Mutating a minibinder against ribonuclease P protein component 4

A surface that mixes greasy side chains with lysines and arginines is an awkward thing to bind, because a partner has to cover the nonpolar parts without stranding the charges around them. That was the problem at this mostly helical site on ribonuclease P protein component 4 from Candidatus Woesearchaeota. No binding measurements were used here; every structure and every outcome was a computed prediction.

Target sequence: MQIKGKRRHKRKPSKAVGNAKTLVSRLFSMADEANDRSLADRYVQIARKTAMKVKLKLDSCFKRRYCHNCHTYLRPSVNCRVRLRKNMVVYYCLDCKHFNRIGYKKKIQP

Starting binder sequence: MSKKKQKEQLEEQKDFLEWQIDVIKDEKEEMKKSGGSDPEQIQQLEDLIDFVKNQKEQLKKQIEQLQ

Co-folded model of the target and the binder:
Amino acid sequence: MQIKGKRRHKRKPSKAVGNAKTLVSRLFSMADEANDRSLADRYVQIARKTAMKVKLKLDSCFKRRYCHNCHTYLRPSVNCRVRLRKNMVVYYCLDCKHFNRIGYKKKIQP
Amino acid sequence: MSKKKQKEQLEEQKDFLEWQIDVIKDEKEEMKKSGGSDPEQIQQLEDLIDFVKNQKEQLKKQIEQLQ
């Protein structure tokens, strides 16, 4: 019986990953500048679709900018609260009441 | 890397950009159907489409150089 492609390490960068990174970065910049919240959320939706298309794993600097439950763009002091915990940053989404936990790492010293 | 493999990689990137343009166009049309969107918001999506189209044109030129 053939195992359906659920390999743990099947993520292979597409040749378009560079293009996708550029577009994702621009989309998050546009979301940050958007005056209307629904427009910012649309930019996040496009960025997520773009990353999924090429199997791009988003960096933490982008992952912390939207709620992973309702996918709204997060603006500290507007629709989310930021709290520091031991080895993570918690972004509490005020729209859907979801705790978004982003771990952080110290840089490895040579 | 051979020119043939380089061309195939660039064509994959071009196809991705074409897909991206379609995604943004679909989002723009959904925004128009929802009503209440102002022309500035539509223009921002159109500017993004133009940005991606310019990237696609650069890839087309690179592909032509590998002939």
């Amino acid at each position: 019986m053939q195992i359906k492609g659920k390999r743990r390490h099947k993520r292979k960068p597409s040749k378009a990953v560079g293009n996708a990174k550029t577009l994702v970065s621009r989309l998050f910049s546009m979301a940050d500048e958007a005056n209307d919240r629904s427009l910012a959320d649309r930019y996040v939706q496009i960025a997520r679709k773009t990353a999924m298309k090429v199997k791009l794993k988003l960096d933490s600097c982008f992952k912390r900018r939207y709620c992973h439950n309702c996918h709204t763009y997060l603006r500290p002091s507007v629709n989310c609260r930021v709290r520091l915990r031991k080895n993570m940053v918690v972004y509490y989404c005020l729209d859907c009441k979801h705790f978004n936990r982003i771990g952080y790492k110290k840089k490895i010293q040579p | 890397m051979s020119k043939k493999k380089q061309k195939e990689q660039l064509e994959e990137q071009k196809d991705f950009l074409e897909w991206q343009i379609d995604v943004i166009k679909d989002e723009k049309e959904e925004m128009k159907k929802s009503g209440g969107s102002d022309p500035e918001q539509i223009q921002q999506l159109e500017d993004l489409i133009d940005f991606v189209k310019n990237q696609k044109e650069q890839l087309k030129k690179q592909i032509e150089q590998l002939q």

The 67-residue binder faced the target with two helices. A script chose the mutations, and each variant was built on and compared with the current lead, initially the starting design.

1. E12D shortened a glutamate in the binder's first helix that hydrogen-bonded to target Ser14 and lay against Lys15. The result was a large predicted loss. Asp12 only grazed target Lys12, and binder Phe16 and Gln20 both lost target Thr50, although binder Ile24 picked up Ile46. Since the charge was unchanged, the likely issue was reach: aspartate is one methylene shorter.

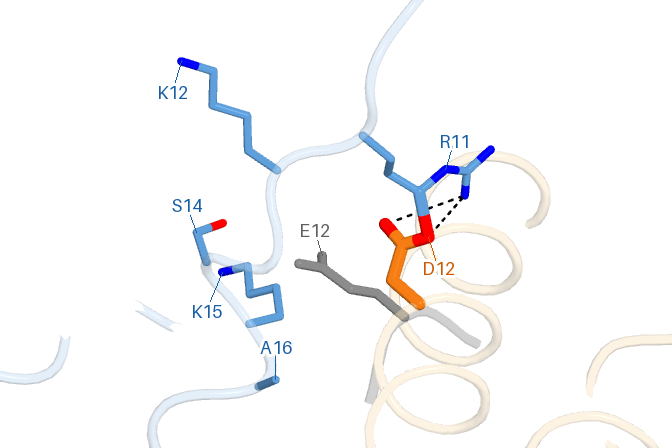
E12D near target Ser14, Lys15 and Lys12, with the old side chain gray, the new one orange and target residues blue. The close-ups each come from a single predicted structure, whose polar contacts are dashed; only those that persist from model to model count as bonds in the text.

2. V52T put a hydroxyl in place of a methyl on the second helix, where the valine made only slight contact with target Leu23. Predicted affinity was far lower, and the model could not place the binder reliably. So small a contact hardly explained this; a polar group may have disturbed the binder's own nonpolar packing.

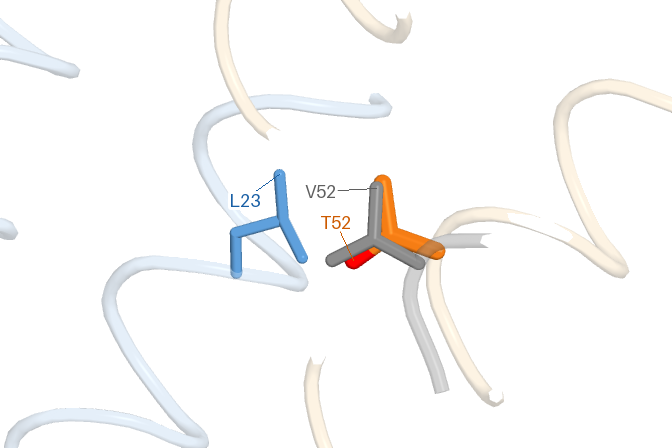
V52T beside target Leu23.

3. W19F/Q41S/Q44A trimmed three binder residues. Trp19 had rested on target Lys49, Thr50 and Lys53, Gln41 had touched Asp36 and Leu39, and Gln44 had hydrogen-bonded to Tyr43. This variant was much less likely to bind, by the model, and gave no dependable pose. With both helices altered, the loss could not be assigned to any one mutation.

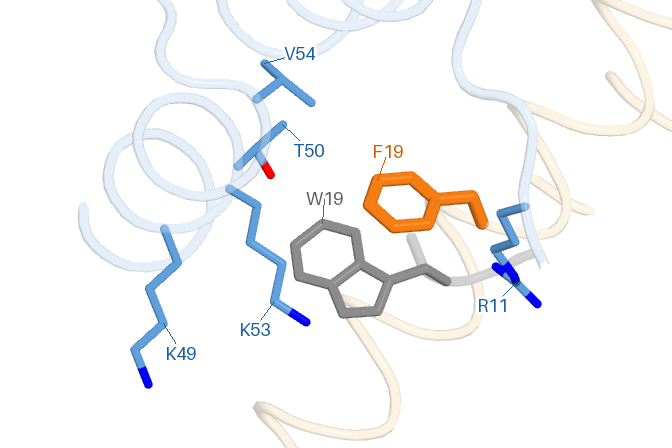
W19F with target Lys49, Thr50 and Lys53.

4. L45N replaced a second-helix leucine that sat against the ring of target Tyr43. It was predicted to be severely damaging, with no reliable docking arrangement. Asparagine is close to leucine in size, but its amide is costly to remove from water and is less suited to a helix, so the position probably needed a nonpolar side chain.

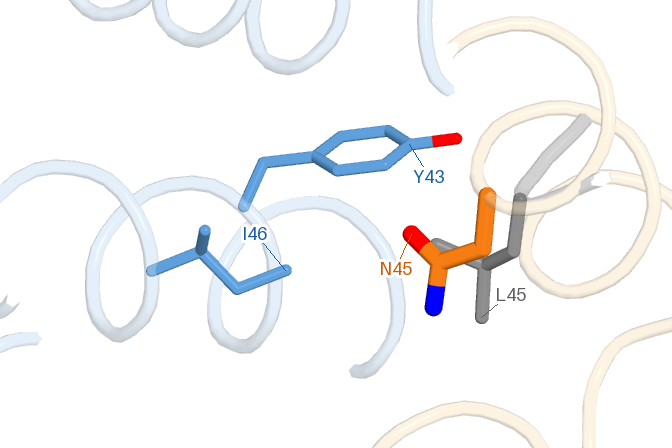
L45N, overlaid on the lead's pose, near target Tyr43 and Ile46.

5. F16D/L17M changed two neighbors on the first helix. Phe16 was nestled among target Ala16, Asn19, Ala20, Leu23, Thr50, Lys53 and Val54, while Leu17 touched Asn19. The variant was predicted to bind far worse, and its placement was uncertain. A carboxylate in the ring's largely nonpolar pocket was the obvious suspect, though the methionine was not tested separately.

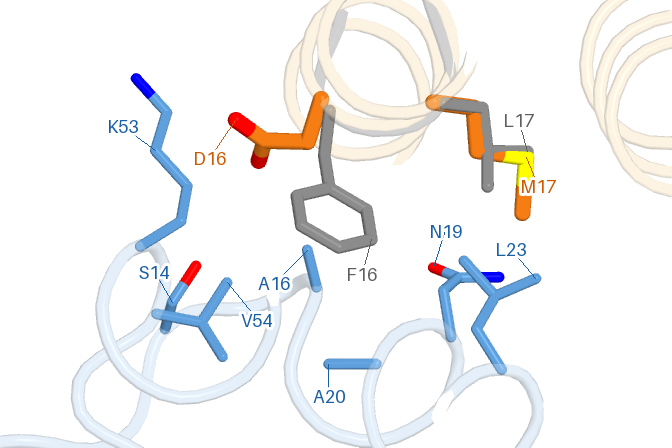
F16D/L17M, overlaid on the lead's pose, near target Ala16, Asn19, Ala20, Leu23 and Val54.

6. E27R/L48I reversed one charge and reshaped one leucine. Binder Glu27 had formed a salt bridge with target Arg42 and touched Ile46; Leu48 had met Arg26, Leu27 and Met30. A large predicted loss followed, without a trustworthy model of the complex. An arginine facing Arg42 would turn attraction into repulsion, but the isoleucine could also have contributed.

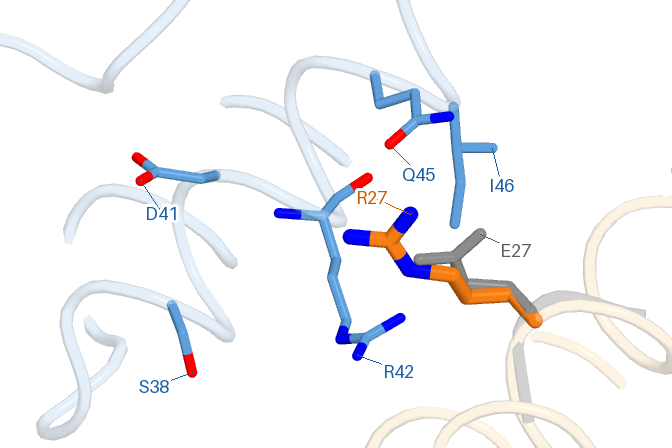
E27R, overlaid on the lead's pose, near target Arg42 and Ile46.

7. E30Q/V52I altered two binder residues on the fringe of the interface, Glu30 just reaching target Arg42 and Val52 just reaching Leu23. Predicted affinity fell sharply, and no convincing pose emerged. Losing a negative charge near a basic surface might have mattered, but such faint contacts did not account for the size of the drop.

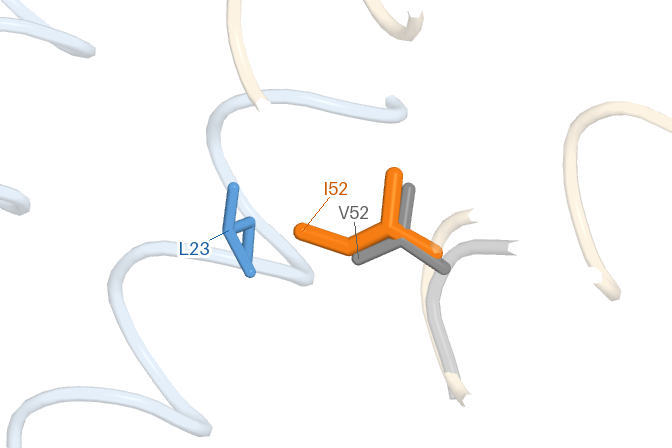
V52I beside target Leu23.

8. E12V/Q13H replaced binder Glu12, the hydrogen-bonding partner of target Ser14, and Gln13, which lay along Lys15, Ala16 and Asn19. By the model, this variant was far less likely to bind, and it could not be positioned with confidence. Valine lacks both the reach and the carboxylate of glutamate, which fitted the E12D result, although the histidine's share remained unknown.

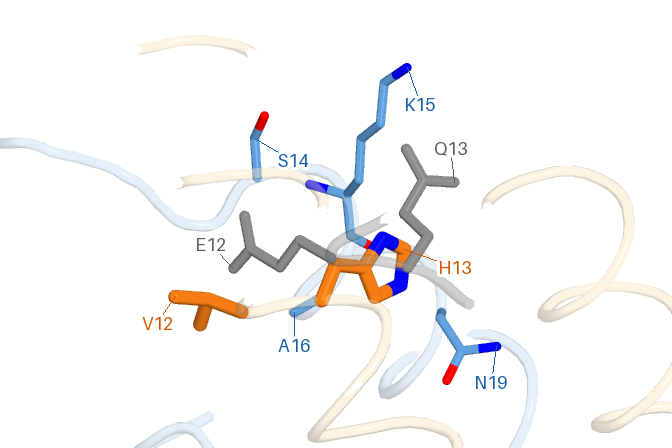
E12V/Q13H with target Ser14, Lys15, Ala16 and Asn19.

9. W19H/Q20M changed the middle of the first helix. Trp19 had covered target Lys49, Thr50 and Lys53, and Gln20 had touched Leu23 and hydrogen-bonded to Thr50. The pair gave a predicted gain and became the current lead. His19 kept only Lys53, Met20 contacted Leu23 and Thr50 without the hydrogen bond, and binder Leu48 lost Arg26. Methionine plausibly suited the nonpolar surface around Leu23 better than an amide did, but neither mutation was isolated.

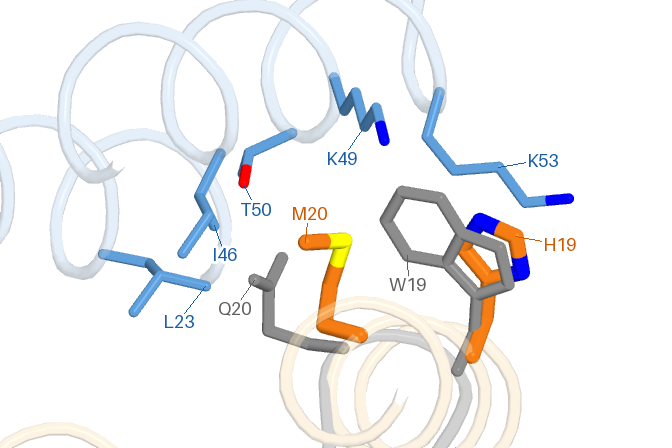
W19H/Q20M with target Leu23, Lys49, Thr50 and Lys53.

10. M31F introduced an aromatic ring late in the first helix, where the methionine had leaned on target Arg42. The variant was predicted to bind better and took over as the current lead. Phe31 lay against target Leu39 instead. A broad, rigid ring probably covered that leucine more effectively than a flexible chain could, and as a lone mutation it could be credited with the gain.

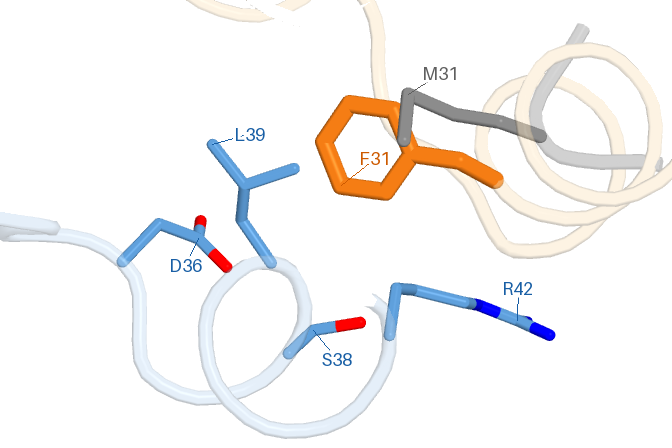
M31F with target Asp36, Ser38, Leu39 and Arg42.

11. S34P/L45I replaced binder Ser34, which skimmed target Arg42 from the end of the first helix, and Leu45, which by now touched both Leu39 and Tyr43. Predicted affinity was lower, so the current lead stood. Pro34 had no consistent target contact, and Ile45 retained Tyr43 but lost Leu39. Branching closer to the backbone may have fitted less well, or proline may have distorted the helix end.

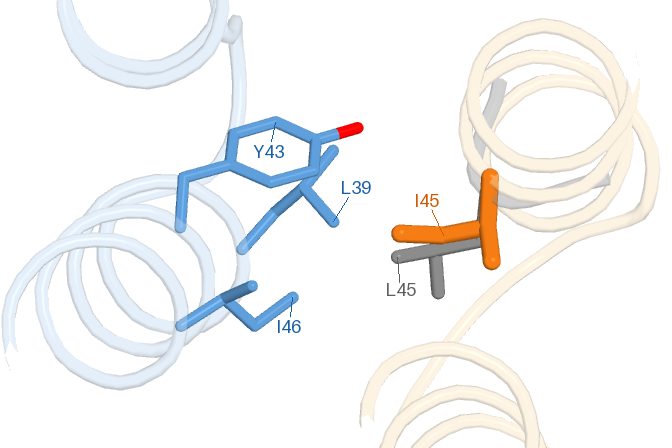
L45I with target Leu39, Tyr43 and Ile46.

12. L17Y/Q41S/Q44A enlarged one binder residue and shrank two. Leu17 had only slight contact with target Asn19, Gln41 touched Asp36 and Leu39, and Gln44 hydrogen-bonded to Tyr43. The combination was predicted to be advantageous and became the current lead. Tyr17 lay against Asn19 and hydrogen-bonded to it, Ser41 kept Leu39, and Ala44 only brushed Leu39 and Tyr43. Elsewhere, binder Phe31 added Asp36 and Ser38, binder Asp38 came close to the like-charged Asp36, and binder Gln13 and Leu48 lost side-chain packing with Lys15 and Leu27, respectively. The tyrosine's bond may have helped, as may extra room for Phe31. Q41S/Q44A had also been in variant 3, so its effect apparently depended on, or was outweighed by, the accompanying changes.

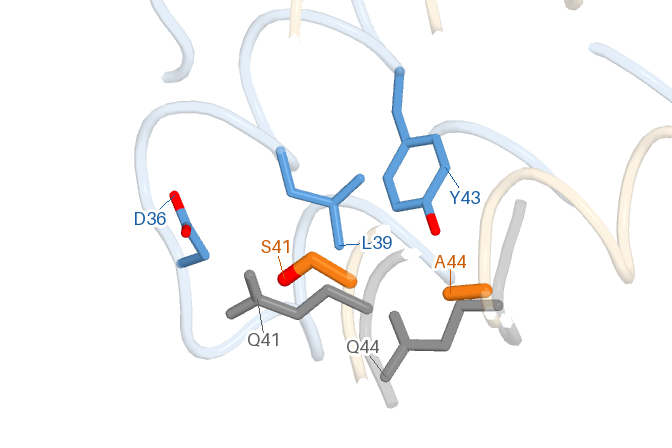
Q41S/Q44A with target Asp36, Leu39 and Tyr43.

13. Q9L/L48I changed binder Gln9, which rested on target Lys15, and Leu48, now touching Met30 and Tyr43. This was a predicted loss, and neither mutation was kept. Leu9 still met Lys15, while Ile48 gave up Tyr43 and contacted Leu23, Arg26 and Met30. Binder Val52 gained Leu23, and Ser41 lost Leu39. The second helix may have shifted unfavorably, though L48I, here as in variant 6, was not tested alone.

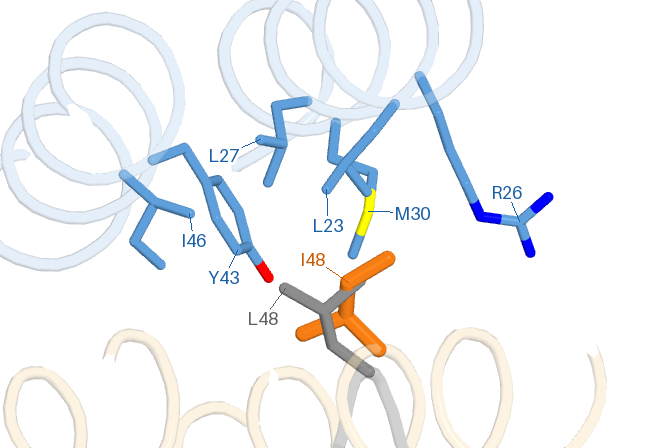
L48I with target Leu23, Arg26, Met30 and Tyr43.

14. D38N/F51A/V52I altered the binder's loop aspartate near target Asp36, the phenylalanine against Arg26 and the valine at the edge of Leu23. The set was predicted to be tolerated, with no clear change, and the current lead stayed. Asn38 and Ala51 made only glancing contacts with Asp36 and Arg26, and Ile52 settled against Leu23. Binder Ser41 gained a hydrogen bond to Asp36 as Phe31 lost contact with it. Gains and losses may have cancelled. Despite variant 7, isoleucine was evidently acceptable at position 52 in this setting.

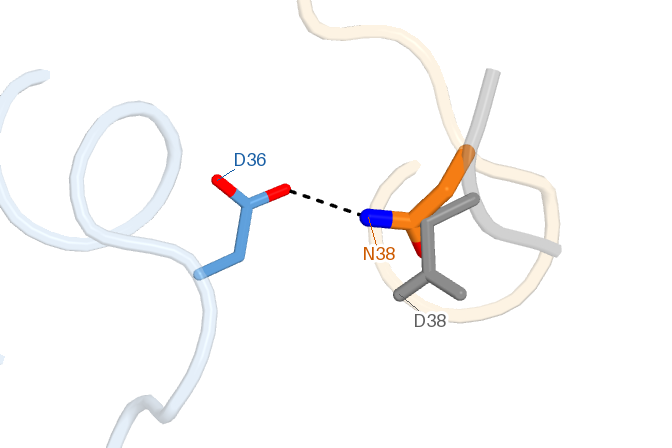
D38N beside target Asp36.

15. F31Q put an amide in place of the binder ring that now spanned target Asp36, Ser38, Leu39 and Arg42. The variant was predicted to bind much worse and had no reliable pose. Phenylalanine had thus outperformed both methionine and glutamine, suggesting that nonpolar coverage of Leu39 mattered more than offering hydrogen bonds to its polar neighbors.

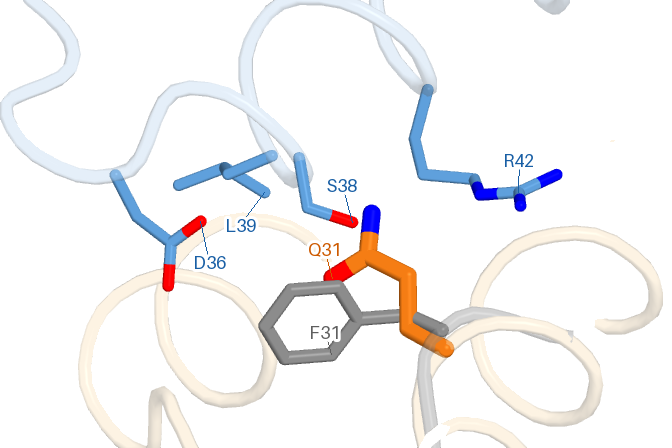
F31Q, overlaid on the lead's pose, near target Asp36, Ser38, Leu39 and Arg42.

16. F16R/S34T replaced binder Phe16, still enclosed by target Ala16, Asn19, Ala20, Thr50, Lys53 and Val54, and Ser34, which grazed Ser38. It was predicted to be highly damaging, and the binder's placement became uncertain. Arginine would bring a positive charge into the pocket beside Lys53. Together with variant 5, this suggested that the pocket disfavored either charge, although both variants carried a second mutation.

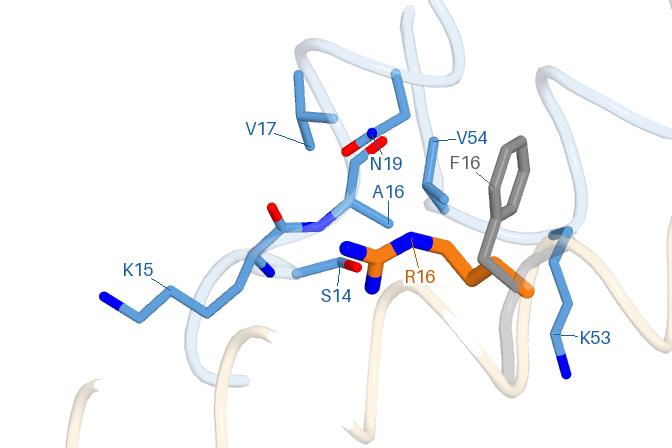
F16R, overlaid on the lead's pose, near target Ala16, Asn19, Lys53 and Val54.

17. V23A/I24Q/E27W rewrote a stretch of the first helix. Val23 touched target Lys49, Ile24 touched Ile46, and Glu27 lay against Ile46 while forming salt bridges with Arg42 and Lys49. Predicted affinity was far lower, with no credible pose. The variant removed nonpolar surface and the salt bridges together, so the causes could not be separated, but it agreed with variant 6 in suggesting a need for an acid at position 27.

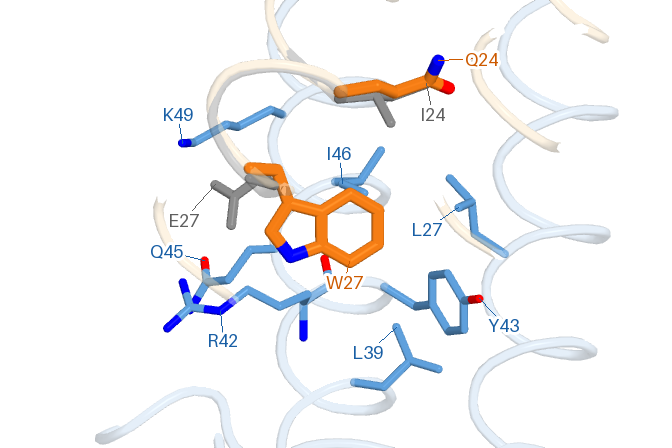
I24Q/E27W, overlaid on the lead's pose, near target Arg42, Ile46 and Lys49.

18. D38Y replaced the binder's loop aspartate, which sat near the like charge of target Asp36. Predicted affinity was essentially unchanged, and the current lead was retained. Tyr38 rested on Asp36, and binder Ser41 again hydrogen-bonded to that residue. As with variant 14, removing the charge brought no clear benefit, perhaps because water already screened the two carboxylates.

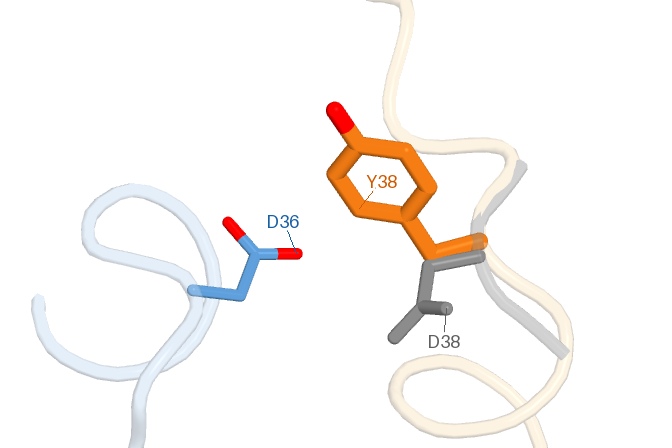
D38Y beside target Asp36.

The best design overall was variant 12, carrying L17Y/W19H/Q20M/M31F/Q41S/Q44A. It was predicted to bind far better than the starting design, and its interface was modelled with confidence.

Final binder sequence: MSKKKQKEQLEEQKDFYEHMIDVIKDEKEEFKKSGGSDPESIQALEDLIDFVKNQKEQLKKQIEQLQ

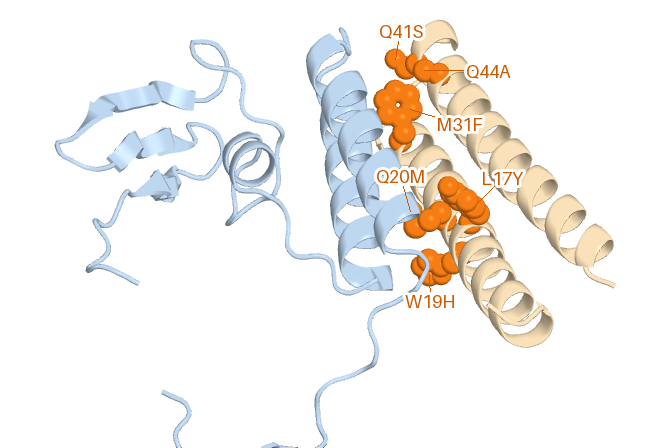
The final complex, with the target pale blue, the binder pale orange and side chains that differ from the start shown as orange spheres.

The predictions favored an aromatic ring at each of two spots on the binder's first helix: Phe16 in the pocket formed around target Ala16, Ala20, Thr50 and Val54, and Phe31 over Leu39. Between them, the best design had nonpolar Met20 against target Leu23 and Ile24 against Ile46. On the second helix, the model preferred leucines at 45 and 48, facing target Leu39, Tyr43 and Met30.

The favored polar contacts came from glutamates, with binder Glu12 long enough to reach target Ser14 and Glu27 pairing with Arg42 and Lys49. Tyr17 against target Asn19, His19 against Lys53 and the small residues at 41 and 44 were favored only as parts of combinations. Binder position 38 was permissive, and Phe51 could be given up in the one combination that tested it.

The clearest predicted liabilities, each tested alone, were shortening Glu12 and placing polar side chains at binder positions 31, 45 or 52. With less certainty, since other mutations came along, the predictions also argued against a charge at 16, losing the acid at 27 and isoleucine at 45 or 48.